The target is a RelE/StbE family addiction module toxin from Desulfovibrionaceae.

Target sequence: MLQIHWKADARKDLLSILGFIGNDNPEAARKLKVDLESRVDGLLEFPKAYKSGRVAGTREMVLSANYIVVYAESSDQIIILRILHSARMYP

Starting nanobody, numbered sequentially along the chain: QVQLVESGGGLVQPGGSLRLSCAASGRTFSSDDDVLMAWFRQAPGQGLEAVATIDLRDGSTYYADSVKGRFTISRDNSKNTLYLQMNSLRAEDTAVYYCAAVPFTGPFGLYWGQGTLVTVSS

None of these binders has been made or assayed, so every structure and outcome here is a prediction.

The first candidate combines V102→M, G109→Q and L110→D in the binder's CDR3, and it ranks lower than the starting design. Originally, V102 rests against target L15 and K33, the G109 backbone hydrogen-bonds to target K33 and E37, and L110 lies against target L18, A29, R30 and K33. The variant has no reliable pose. Putting a carboxylate beside L18 is a plausible cost, but the changes cannot be separated.

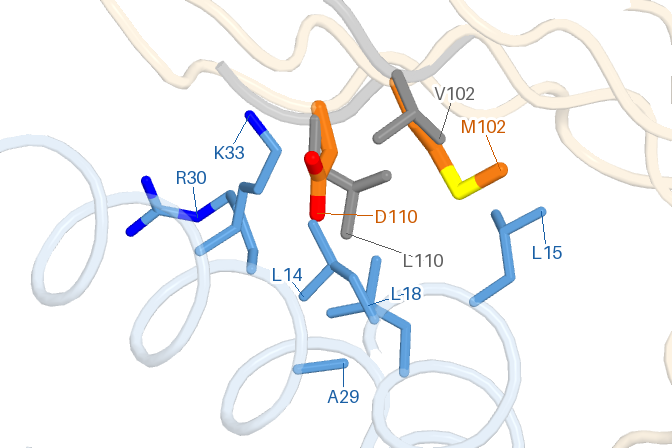
L110→D and V102→M overlaid on the earlier pose near target L15, L18 and K33, with old side chains gray, new ones orange and target residues blue. In every panel, a dashed line is a polar contact in that particular model; the description keeps to bonds found in a majority of the models.

Next come F104→Y, F108→H and L110→I, which together score below the starting design. Binder F104 sits against target W6, R11 and L14, and F108 against target E37. Both rings become more polar, which may suit their surroundings less well, though the new complex is too uncertain to show this.

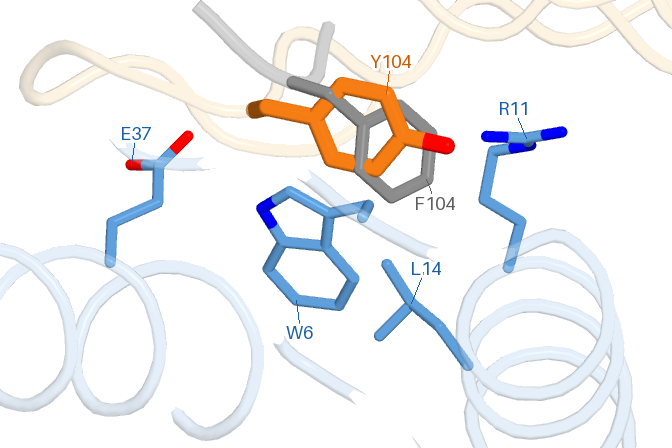
F104→Y with target W6, R11, L14 and E37.

With G106→P alone, predicted binding is stronger, and this candidate becomes the incumbent. Neither glycine nor proline keeps a consistent contact with the target here, so contacts do not explain the gain. Proline restricts the backbone and may hold CDR3 in a useful shape.

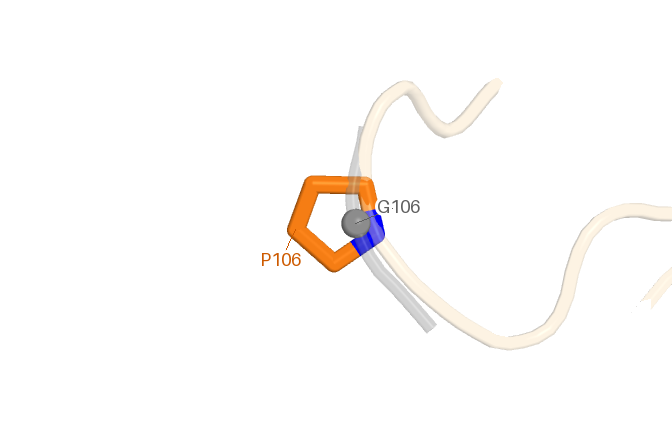
G106→P, with no target residue near enough to show.

Combining D34→Y in CDR1 with F108→Y and G109→Q gives a candidate that ranks far lower. In the incumbent, D34 forms a salt bridge with target R11, F108 touches target E37, and the G109 backbone bonds to target K33. Tyrosine cannot replace that charge pair, but without a dependable pose any of the changes could be responsible.

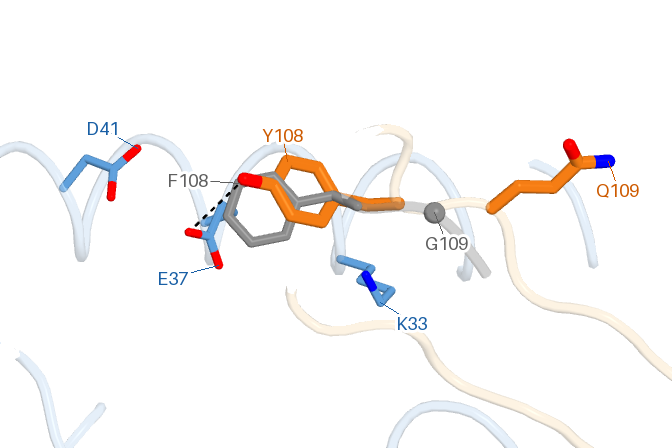
F108→Y and G109→Q with target K33, E37 and D41.

D55→E, in CDR2, is expected to help and is carried forward. Aspartate only grazes target R11, whereas glutamate lies against it and forms a salt bridge. The charge is the same, so the extra methylene probably supplies the reach. Elsewhere, target L15 gains a contact with binder A38 and loses one with V102.

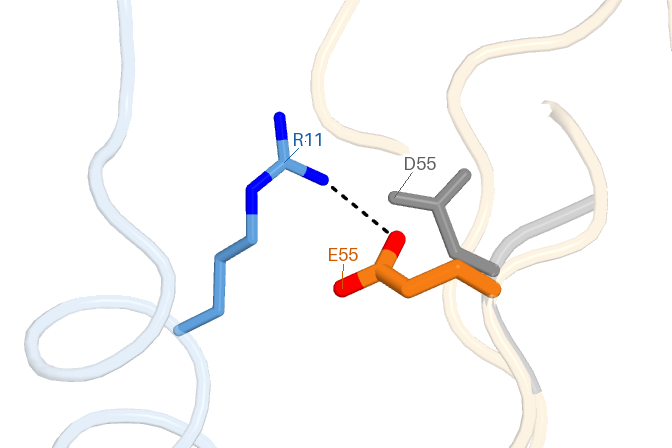
D55→E beside target R11.

The pair V102→I and L110→I scores above the incumbent and replaces it. The binder shifts on the target: position 102 moves from target K33 to L14, while position 110 keeps target L18, trades A29 for K33 and adds a backbone hydrogen bond to E37. Binder P106 now reaches target D41 and L44, and F108 reaches target W6. In exchange, framework Q42 and L48 leave target N23, and A38 leaves target L15. Closer seating of CDR3 on nonpolar surface seems to outweigh those losses.

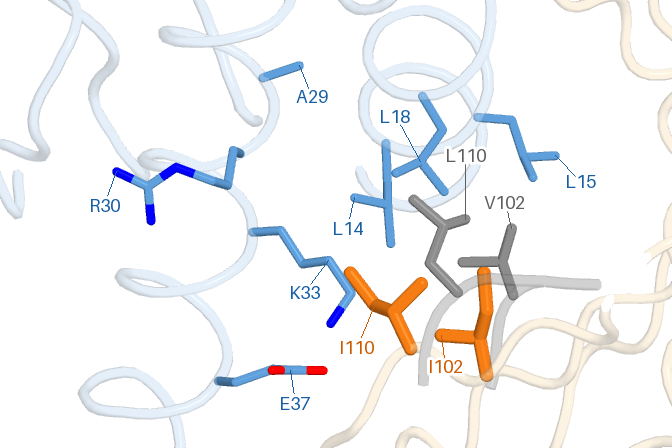
L110→I and V102→I among target L14, L18, A29, K33 and E37.

With E55→D and P107→R, predicted binding is much weaker. The first change shortens the side chain that bridges to target R11, undoing an earlier gain. The second removes a proline that only brushes target D41 but may shape the loop. No trustworthy pose emerges to apportion the loss.

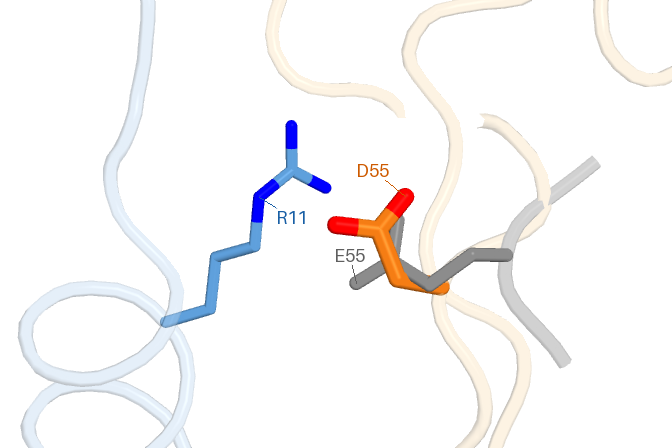
E55→D beside target R11.

A candidate carrying T53→I, F104→L and P106→V scores far below the incumbent. T53, in CDR2, hardly meets target L15, but F104 leans on target W6 and R11, and P106 on target D41 and L44. Losing the aromatic face or the proline's constraint could matter, although the new contacts cannot be established.

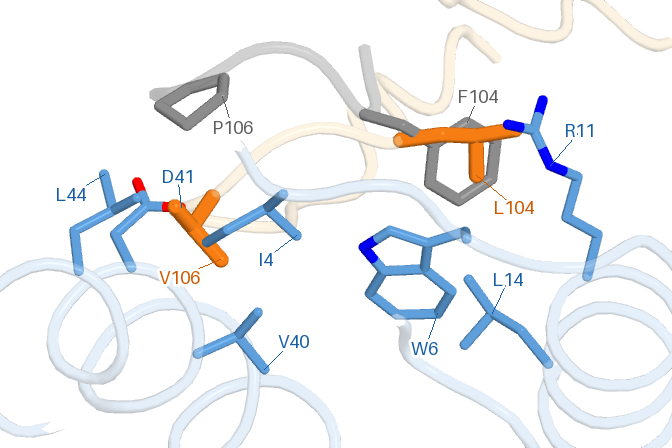
F104→L and P106→V overlaid on the earlier pose, with target W6, R11, D41 and L44.

Making L36→S in CDR1 along with G109→S is expected to hurt badly. Binder L36 covers target L15, while serine loses that contact and only skims target R11. Position 109 has a marginal contact with target E37 either way. Lost hydrophobic packing is the more visible explanation, though the glycine replacement may contribute.

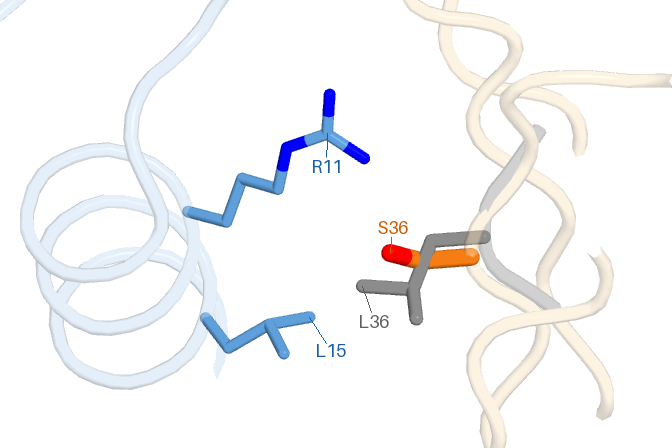
Binder L36→S with target R11 and L15.

G109→R on its own ranks lower than the incumbent. Arginine settles against target E37, which glycine scarcely reaches, but forms no salt bridge, and framework W112 loses its contact with target L18. In this version of the loop, the large side chain may disturb more than it adds.

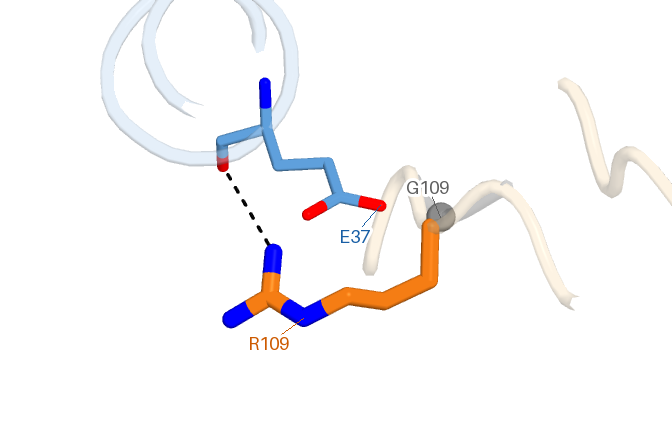
G109→R beside target E37.

The CDR2 change S60→T leaves predicted binding about the same and is not kept. Neither residue engages the target steadily, so an added methyl group presumably has little to affect.

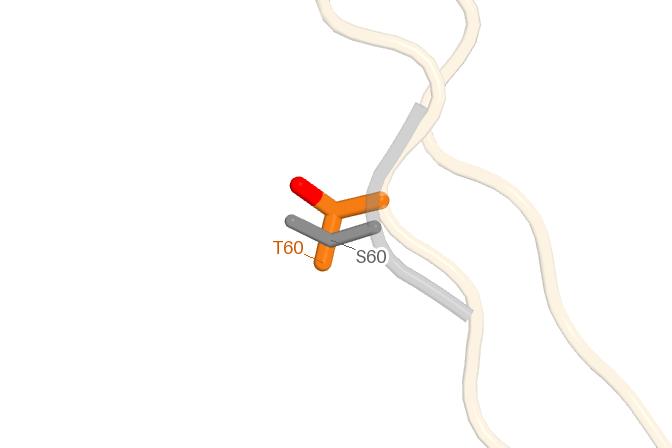
S60→T, with no target residue within drawing range.

P103→V scores about level with the incumbent, which stays in place. Neither proline nor valine has a lasting target contact at this CDR3 position. Binder I110 picks up target L14, with no evident benefit.

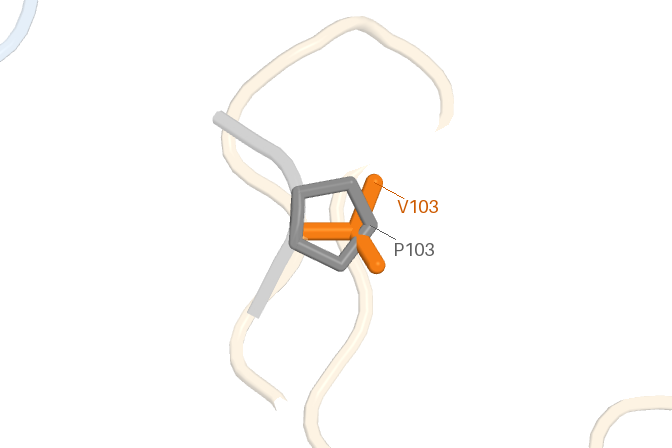
P103→V, with no target residue close enough to appear.

Pairing F104→Y with I110→D makes predicted binding far weaker, and the binder can no longer be placed with confidence. In the incumbent, I110 fits against target L18 and K33, with its backbone bonded to E37. Aspartate would put a negative charge near both a leucine and a glutamate, a likely penalty. The hydroxyl added at 104, near target W6 and R11, could also cost something.

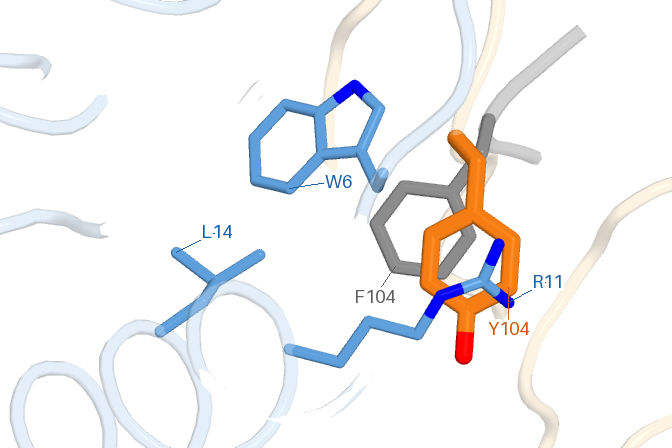
F104→Y overlaid on the earlier pose, with target W6, R11 and L14.

The single change I110→L ranks far lower. Leucine keeps target L18 but returns to A29, giving up K33 and the backbone bond to E37. The binder shifts, with framework Q42 and L48 regaining target N23 and F40 meeting target G19. Meanwhile binder L36, I102 and P106 lose target L15, L14 and D41, respectively. Since these side chains are isomers, shape is the likely cause: isoleucine branches next to the backbone and appears to favor the closer CDR3 fit.

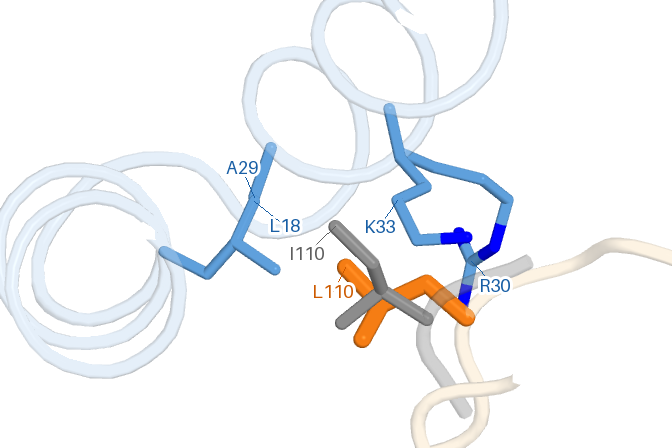
I110→L with the old binder overlaid on the new pose, near target L18, A29, R30 and K33.

F108→I scores far below the incumbent. The phenylalanine ring nestles among target W6, L14, L36 and E37, and its backbone hydrogen-bonds to target D41. The isoleucine variant yields no credible pose. Hydrophobicity alone seems insufficient here, and the site probably needs the reach and flat face of the ring.

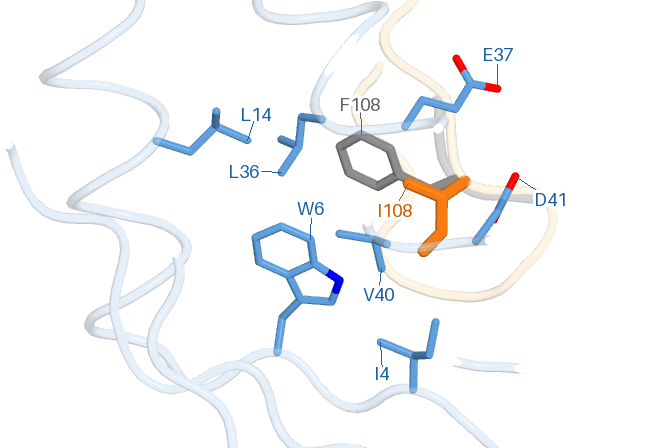
F108→I among target W6, L14, L36, E37, V40 and D41.

Together, I102→V, P103→V and G109→R rank higher, and all are carried forward. V102 retains target L14, and V103 has no steady partner. R109 lies along target E37 and now forms a salt bridge with target D41. Binder P106 moves from target D41 to I4, and F108 adds target V40. Arginine alone scored lower and P103→V alone was neutral, so the changes seem to cooperate, perhaps because one or both valines let the loop position the arginine.

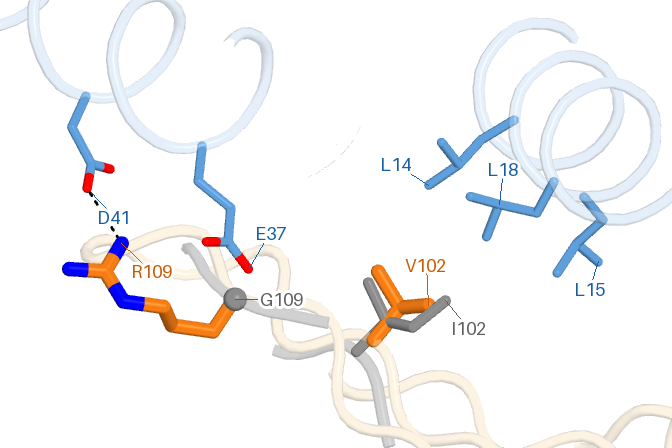
I102→V and G109→R with target L14, L15, L18, E37 and D41.

The combination D34→R, P107→A and I110→L is expected to hurt greatly. It turns an acidic partner of target R11 into a like charge, loosens the loop near target D41, and repeats the leucine swap that was costly by itself. Each is a reasonable suspect, and the modelled complex is too uncertain to choose among them.

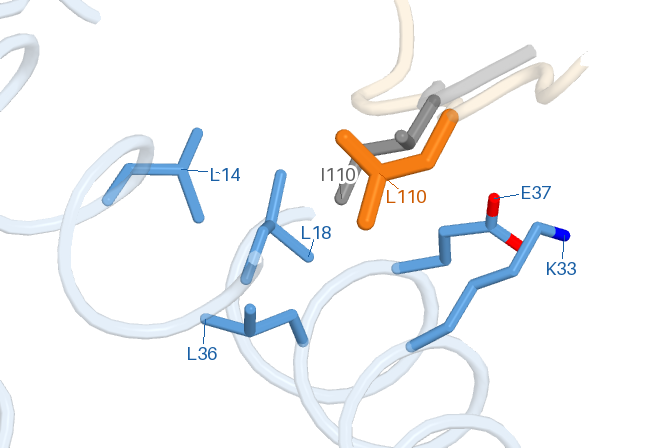
I110→L with target L14, L18, K33, L36 and E37.

With R109→S, predicted binding is weaker. Serine loses the salt bridge to target D41 and makes only glancing contact with E37. Binder P106 slips back from target I4 to D41, and F108 loses target V40. This supports a contribution from arginine itself in the current loop.

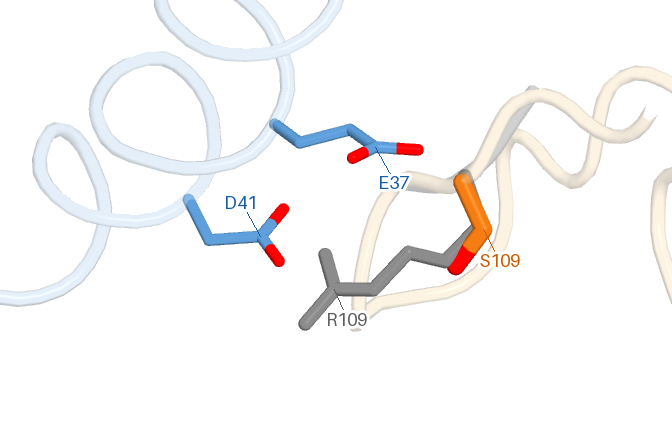
R109→S with target E37 and D41.

S60→T, F108→V and I110→L together rank far lower. Position 60 still has no stable contact. V108 merely brushes target W6, L36, E37, V40 and D41, suggesting an underfilled pocket. L110 retains target L18, K33 and the backbone bond to E37, but loses the bond to K33, and binder W112 leaves target L18. Both CDR3 changes probably contribute, given the earlier single changes at those positions.

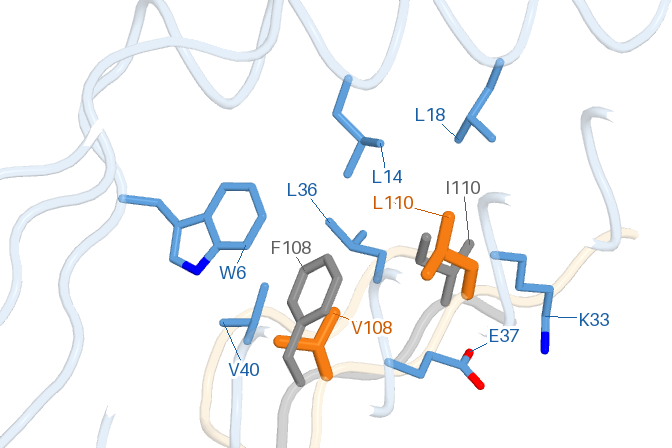
I110→L and F108→V among target W6, L14, L18, K33, L36, E37 and V40.

The best design overall is the incumbent established by I102→V, P103→V and G109→R. It ranks far higher than the start and has a confidently predicted interface. Its net changes are D55→E, P103→V, G106→P, G109→R and L110→I, with position 102 back at valine.

Final sequence: QVQLVESGGGLVQPGGSLRLSCAASGRTFSSDDDVLMAWFRQAPGQGLEAVATIELRDGSTYYADSVKGRFTISRDNSKNTLYLQMNSLRAEDTAVYYCAAVVFTPPFRIYWGQGTLVTVSS

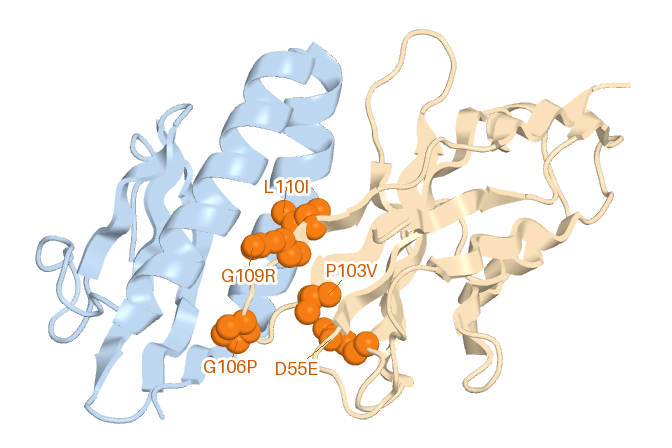
The final complex, with the target pale blue, the binder pale orange and side chains that differ from the start as orange spheres.

For this target, the predictions favor a closely fitted hydrophobic CDR3. The clearest preferences are phenylalanine at 108, filling the site around target W6, L14, L36 and V40, and isoleucine at 110, against target L18 and K33. Proline is favored at 106, where it ends up beside target I4 and L44. Binder F104 and V102 cover target L14, binder L36 and F40 cover target L15, and framework W112 and L48 meet target L18 and G19, although no single change establishes their individual value.

Around that core, the predictions favor complementary charges: D34 and the longer acid E55 for target R11, and R109 for target D41, provided the neighboring loop residues allow the salt bridge. They argue against smaller aliphatic residues at 108 and leucine at 110. On the less direct evidence of combined changes, they also discourage polar replacements in the hydrophobic core and giving up the acid at 34.